User: This site asks a small helical binder to do two jobs at once: cover a greasy, partly aromatic groove between the target's helices, and satisfy the polar groups and exposed loop backbone along its edge. The target is a tetratricopeptide repeat protein from an Armatimonadota bacterium.

Target sequence: MGAQPAREEMDARYARGVELRINGQYDEAIQILDSILEADPGHVQARHEKALALCYSGLFDESIAEFERVREEAPDFLQARNNLGLTYAMLGMNDEAKAEFQFVLARDPNNEVALKNIVYFQ
Starting binder, the first parent: MTEEEIKEYEKELREKLSKSAKEKGISPEAFDQIIKFFISMVRDGPPNRKHAVDFLLKLFEYRKK

The predicted pose of the binder on its target:
């Protein structure tokens, strides 16, 4: 009951945080995701979702900081690299965006998201 | 969303927001970039079905500085 129920609780919180973000309840999503990160600072999926919630709520500098921590902790989390690249691109950080999509393509040359977006920087 | 639905959504966003972008001093090139990459996130990124206009207006404020 101990370890498995605790993981089940964290998985439930994660699912709730994702649902809140999808529905535009960004502050509530961040609160739940922060509770996960307090218990497990290395929970890269929760940090990625927090970066997305921060982005959509307009906290762009904080969003980038969280995405960059995801990159440091899990550099091959290619979905997060693509989302960081898209965020950089929307903010006009063109060199940074290009570098993220190039990284994804070096790891996964058939990555459709990176292929579609790299064309705007070539 | 289908590619047709995404194209219509992009058209709606451009029509709705072009005046606001211009008023905030966002160049046509920056506006195009912002919309294109937002649509790329809608197509291929994590789901988010709320507050696109509010988000894009915040992006314009960020970018005008």
């Amino acid at each position: 009951m101990g370890a498995q129920p605790a993981r089940e609780e964290m998985d439930a919180r994660y699912a709730r945080g994702v649902e809140l973000r999808i529905n535009g309840q960004y502050d509530e999503a961040i609160q739940i995701l922060d509770s996960i990160l307090e218990a497990d600072p290395g929970h890269v999926q929760a940090r990625h979702e927090k970066a997305l919630a921060l982005c959509y709520s307009g906290l762009f500098d904080e969003s980038i900081a969280e995405f960059e921590r995801v990159r440091e902790e899990a550099p091959d989390f290619l979905q997060a690299r693509n989302n960081l690249g898209l965020t950089y691109a929307m903010l006009g950080m063109n060199d940074e965006a290009k570098a993220e999509f190039q990284f994804v393509l070096a790891r996964d040359p058939n990555n459709e998201v990176a292929l579609k977006n790299i064309v705007y920087f070539q | 969303m289908t590619e047709e639905e995404i194209k219509e959504y992009e058209k709606e966003l451009r029509e709705k927001l072009s005046k606001s972008a211009k008023e905030k001093g966002i160049s046509p090139e920056a506006f195009d970039q912002i919309i294109k990459f937002f649509i790329s996130m809608v197509r291929d990124g994590p789901p988010n079905r709320k507050h696109a206009v509010d988000f894009l207006l915040k992006l314009f404020e960020y970018r005008k500085k």

Expert: One caution first: the structures and the binding effects are computed, and however plausible, none has been measured. Each mutant is compared with the parent, the best design so far.

User: Take M41W with P46F. Binder M41, in the second helix, packs on target Y56, L86 and M90; binder P46, in the following loop, packs on target L52 and N83. What does the double swap do?

Expert: Predicted binding is essentially unchanged, so the parent stays. W41 keeps the old contacts and adds C55 and a hydrogen bond to N83, while F46 shifts to Y56. Elsewhere, binder D44 loses its salt bridge with target K116. These gains and losses may roughly cancel.

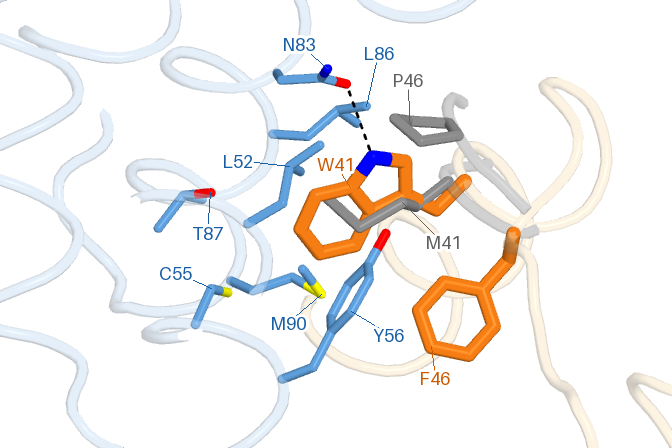
Close-up of M41W and P46F, old side chains gray, new ones orange and target residues blue, including L52, Y56, N83, L86 and M90. Throughout, dashed lines are the polar contacts of just the one model drawn; the description keeps to bonds found in a majority of the models.

User: And F37L? Binder F37, in the second helix, packs on target A89, N117, Y120 and F121.

Expert: This mutant is predicted to weaken binding, and the parent is kept. L37 reaches L86 and M90 but no longer touches F121, and nearby Q33 loses its hydrogen bonds to A89 and N94. Losing an aromatic ring beside aromatic neighbors probably contributes.

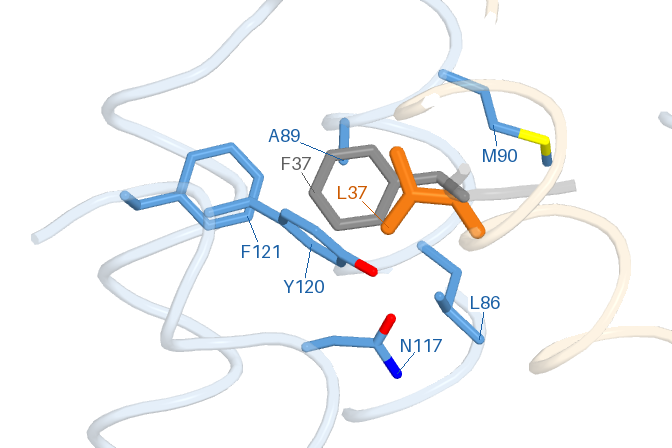
Close-up of F37L with target L86, A89, M90, N117, Y120 and F121.

User: What about P47R? Binder P47, in the loop, packs on target I22, and its backbone hydrogen-bonds to target R21.

Expert: The modelled interface deteriorates badly, and the parent stands. The binder settles into a different pose, in which R47 has no lasting contact with the target. A likely factor is charge: the swap brings a second arginine close to R21.

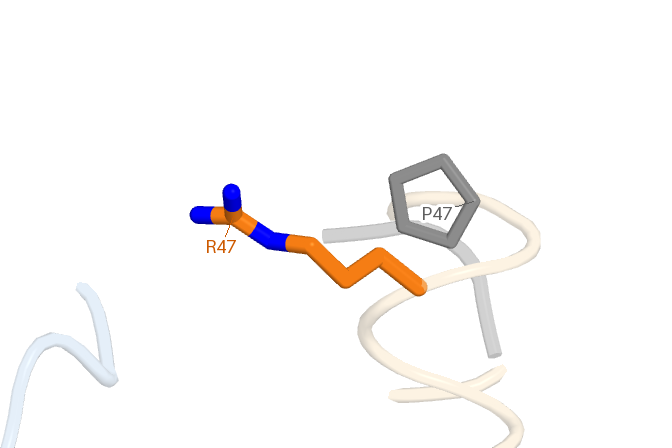
Close-up of P47R, the old binder laid onto the new pose, with no target residue near enough to be drawn.

User: Now D44E with R63F. Binder D44, in the second helix, packs on target V113 and forms a salt bridge with target K116. Binder R63, in the third helix, packs on L91 and hydrogen-bonds to the backbone of M90.

Expert: The modelled interaction gets much weaker, so the parent is unchanged. E44 still packs on V113 but loses the salt bridge; F63 packs on L91 and G92 without the hydrogen bond. Losing two polar links may hurt, though the pair doesn't show which swap matters more.

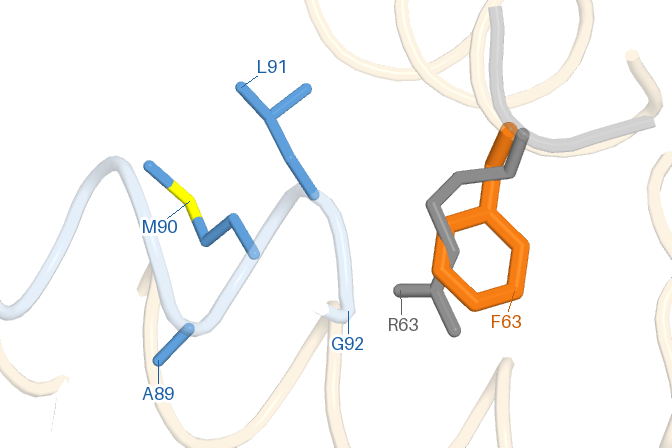
Close-up of R63F, the third-helix half of the double swap, with target A89, M90, L91 and G92.

User: Does L59F change anything? Binder L59, in the third helix, packs on target F60 and M90.

Expert: Yes, it is predicted to weaken binding, and the parent remains. F59 keeps both contacts and adds L91, yet P46 loses L52 and N83, and D44 loses its salt bridge. The larger ring may be hard to fit without disturbing the rest.

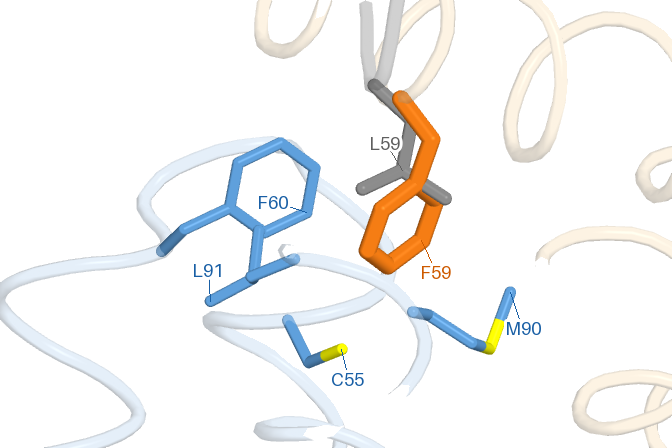
Close-up of L59F with target C55, F60, M90 and L91.

User: Try R63Y alone, then. In the parent, R63 still packs on L91 and bonds to the backbone of M90.

Expert: The modelled interface deteriorates here too, and the swap is dropped. Y63 actually keeps the M90 bond, adds one to the backbone of G92 and packs on M90, L91 and G92. Binder R49 and K50 lose their contacts with I22 and G24, but the contacts don't clearly explain the result.

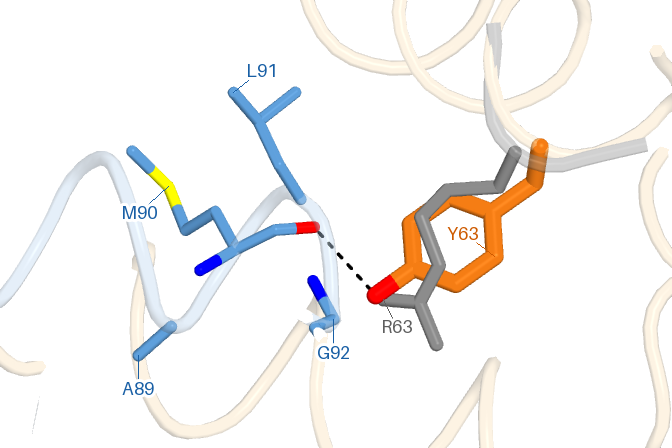
Close-up of R63Y with target A89, M90, L91 and G92.

User: Next is F37Y with N48H. F37 packs on A89, N117, Y120 and F121; binder N48, in the loop, hydrogen-bonds to target Y26 and packs on Y56.

Expert: Binding is predicted to weaken sharply, leaving the parent in place. Y37 keeps every old contact and gains L86 and M90, whereas H48 has only a marginal contact with I22. The lost polar link at 48 is a plausible cause, but the swaps came together.

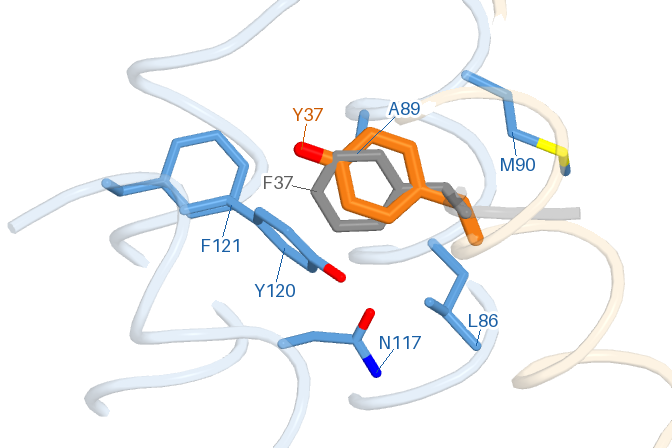
Close-up of F37Y, one of the two swaps, with target L86, A89, M90, N117, Y120 and F121.

User: Back to the loop with P47V. P47 offers its packing on I22 and its backbone bond to R21.

Expert: No real change is predicted, so the parent holds. V47 only grazes Y56, and D44 loses its salt bridge, but F37 gains L86 and M90. Unlike arginine, valine is small and uncharged, which may be why the site tolerates it.

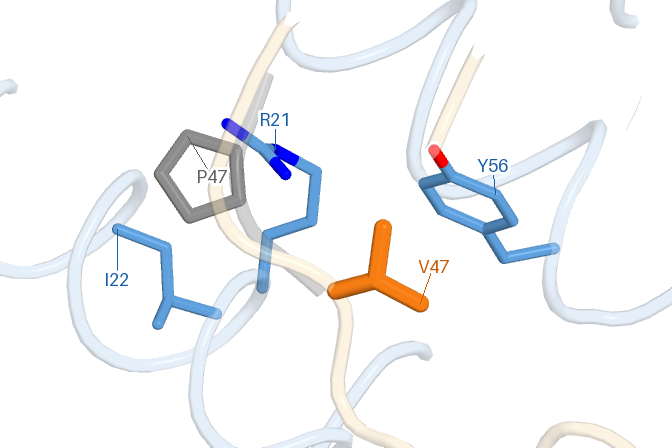
Close-up of P47V with target R21, I22 and Y56.

User: And G45S? Binder G45, at the start of the loop, has only a slight contact with target N83.

Expert: The modelled interface improves, and this mutant becomes the new parent. S45 hydrogen-bonds to N83, packs on L52, and bonds to Y56 through its backbone. Q33 gives up its hydrogen bonds, but F37 gains L86 and M90. A small hydroxyl beside a polar asparagine is a sensible match.

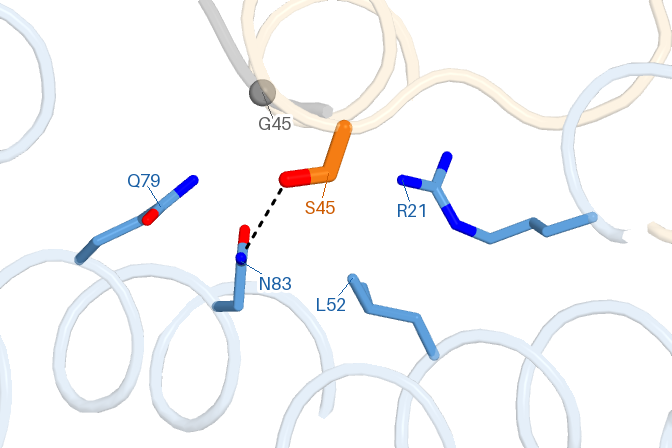
Close-up of G45S with target R21, L52, Q79 and N83.

User: From that parent, consider P47H with N48A. P47 now packs on Y56. N48 hydrogen-bonds to the backbone of I22 and N23, packs on N23 and G24, and has a backbone bond to Y26.

Expert: The modelled interaction gets weaker, and the G45S parent is retained. H47 packs on N23, while A48 has only packing on Y56. Alanine cannot replace the asparagine side chain's hydrogen bonds, a probable reason, though H47 may share the blame.

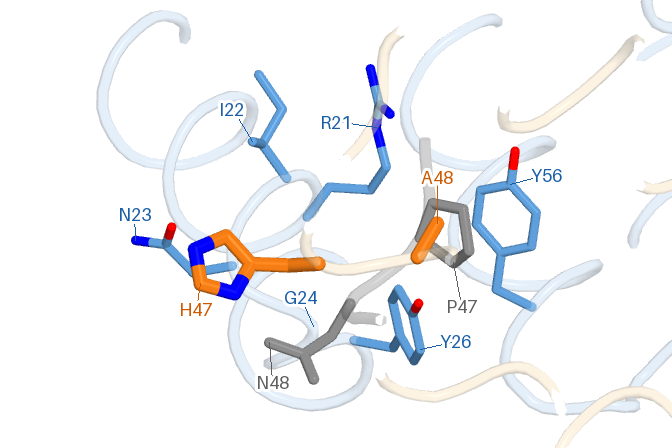
Close-up of N48A and P47H with target R21, I22, N23, G24, Y26 and Y56.

User: How about K50G with L59V, both in the third helix? K50 has no steady contact with the target here; L59 packs on F60, M90 and L91.

Expert: This pair is predicted to strengthen binding and becomes the new parent. G50 still touches nothing, and V59 keeps F60 and M90 but drops L91. D44 gains a hydrogen bond to N83, and R63 one to the backbone of A89. The smaller side chain at 59 may fit better, but the credit can't be divided.

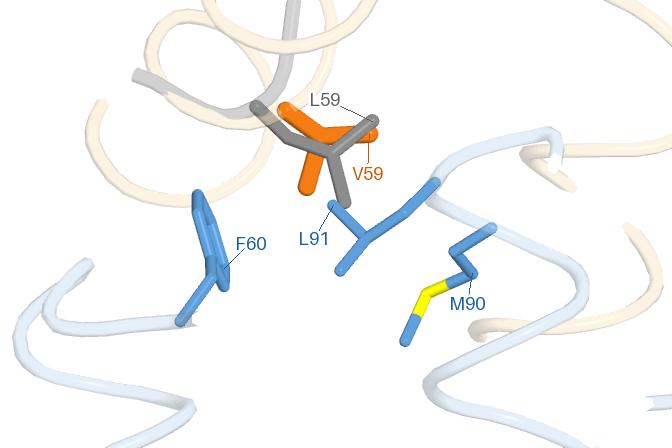
Close-up of L59V, one of the two swaps, with target F60, M90 and L91.

User: On this parent, what do I34L and M41N do? Binder I34, in the second helix, just brushes M90; M41 packs on Y56 and L86.

Expert: The modelled interface deteriorates severely, so the parent stays. L34 now packs on M90, but N41 keeps only L86. A polar side chain suits this greasy patch poorly, a likely reason, although the two swaps aren't separated.

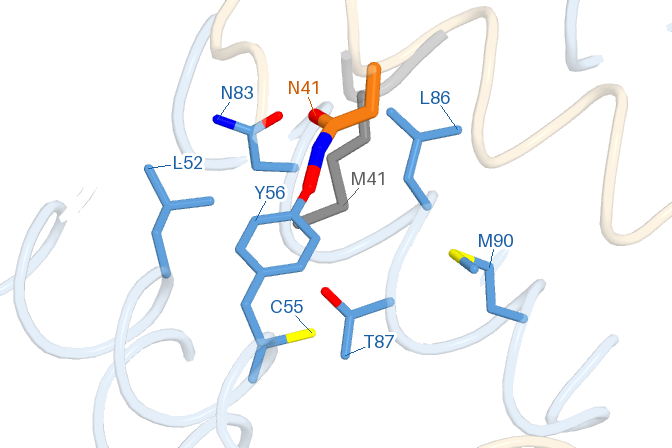
Close-up of M41N, one of the two swaps, with target L52, C55, Y56, N83, L86, T87 and M90.

User: F37L returns, now with D44I. F37 packs on L86, A89, M90, N117, Y120 and F121; D44 hydrogen-bonds to Q79 and N83.

Expert: Predicted binding holds level, and the parent is kept. L37 loses only F121. I44 packs on N83 and V113, with a backbone bond to Q79. Its greasy contact with V113 may offset some of what is lost.

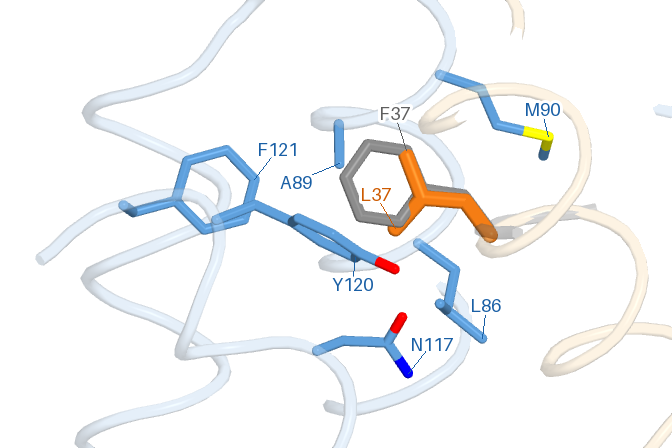
Close-up of F37L, here paired with D44I, with target L86, A89, M90, N117, Y120 and F121.

User: And N48D with H51Q? N48 has its bonds to I22, N23 and Y26; binder H51, in the third helix, packs on G24.

Expert: The prediction barely moves, so the parent is unchanged. D48 has no steady contact, but Q51 hydrogen-bonds to the backbone of N23, which may compensate in part.

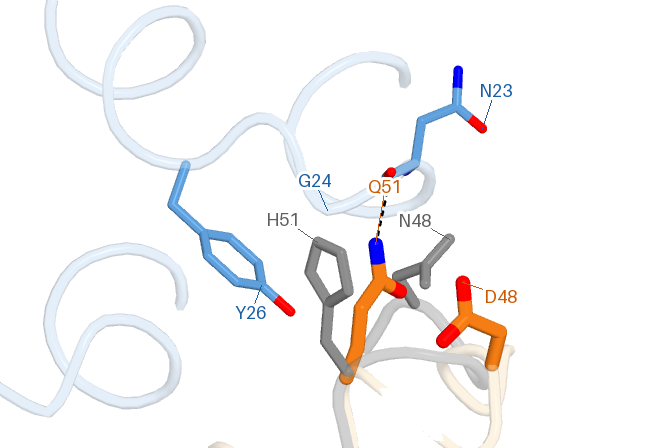
Close-up of N48D and H51Q, the old binder laid onto the new pose, with target N23, G24 and Y26.

User: Then F37L with N48D, starting from the same contacts at both positions?

Expert: This combination is predicted to weaken binding greatly, and the parent stays. L37 again loses F121. D48 still packs on N23 and G24 and pairs with I22 backbone to backbone, while D44 loses its bond to N83. Each swap was tolerated with a different partner, and the contacts don't explain so large a drop.

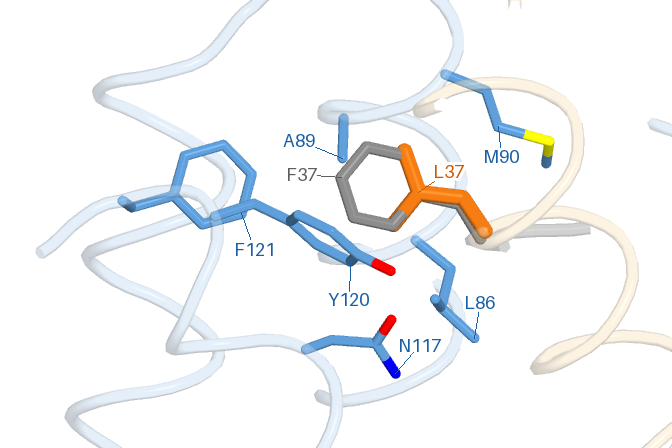
Close-up of F37L, here paired with N48D, with target L86, A89, M90, N117, Y120 and F121.

User: Last, F55W with V59P. Binder F55, in the third helix, packs on C55, Y56, F60 and M90; V59 packs on F60 and M90.

Expert: The modelled interaction becomes far weaker, so the parent stands. W55 keeps Y56 and gains S57 but loses the other three; P59 keeps only F60. Proline generally disrupts helices, a likely contributor, though W55 may matter as well.

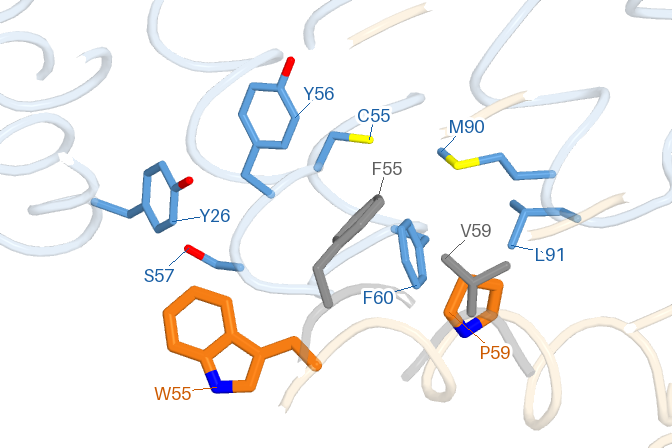
Close-up of F55W and V59P with target Y26, C55, Y56, S57, F60, M90 and L91.

User: So which design finishes as the best?

Expert: The parent carrying G45S, K50G and L59V, whose predicted binding is far stronger than the starting design's.

Final binder: MTEEEIKEYEKELREKLSKSAKEKGISPEAFDQIIKFFISMVRDSPPNRGHAVDFLLKVFEYRKK

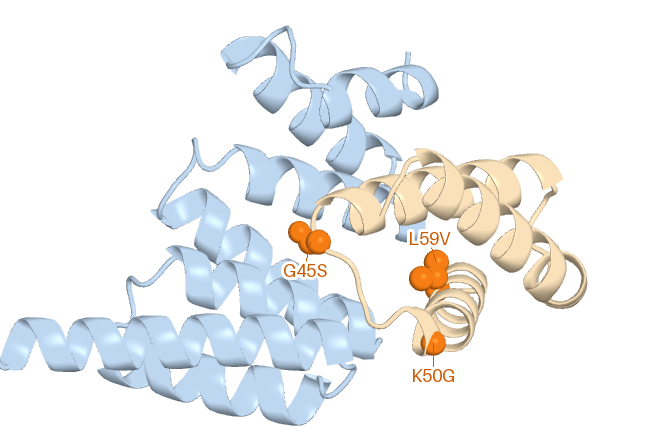
The whole final complex, target pale blue and binder pale orange, with the changed side chains at 45, 50 and 59 as orange spheres.

User: What does this target want from a binder?

Expert: The predictions favor a greasy core with a polar rim. In the binder's second helix, F37 and M41 cover target Y56, L86, M90, Y120 and F121. Keep 41 nonpolar: tryptophan was tolerated alongside P46F, while asparagine came with a large loss alongside I34L. An aromatic at 37 is the safer choice, since leucine alone weakened predicted binding, though it broke even beside D44I.

In the third helix, F55 and V59 cover F60 and M90. A compact nonpolar side chain seems best at 59; phenylalanine was worse, and proline is a poor risk in a helix. R63 is worth keeping, as both aromatic replacements fared worse, one of them in a pair.

In the loop, a small hydroxyl at 45 has the clearest support, because G45S was tested alone. Position 47 accepts a small uncharged side chain but not arginine near target R21. N48 makes useful polar contacts with I22, N23 and Y26; histidine and alanine did badly there in pairs, and aspartate's result depended on its partner. Above all, a longer contact list doesn't guarantee stronger predicted binding, as L59F and R63Y both show.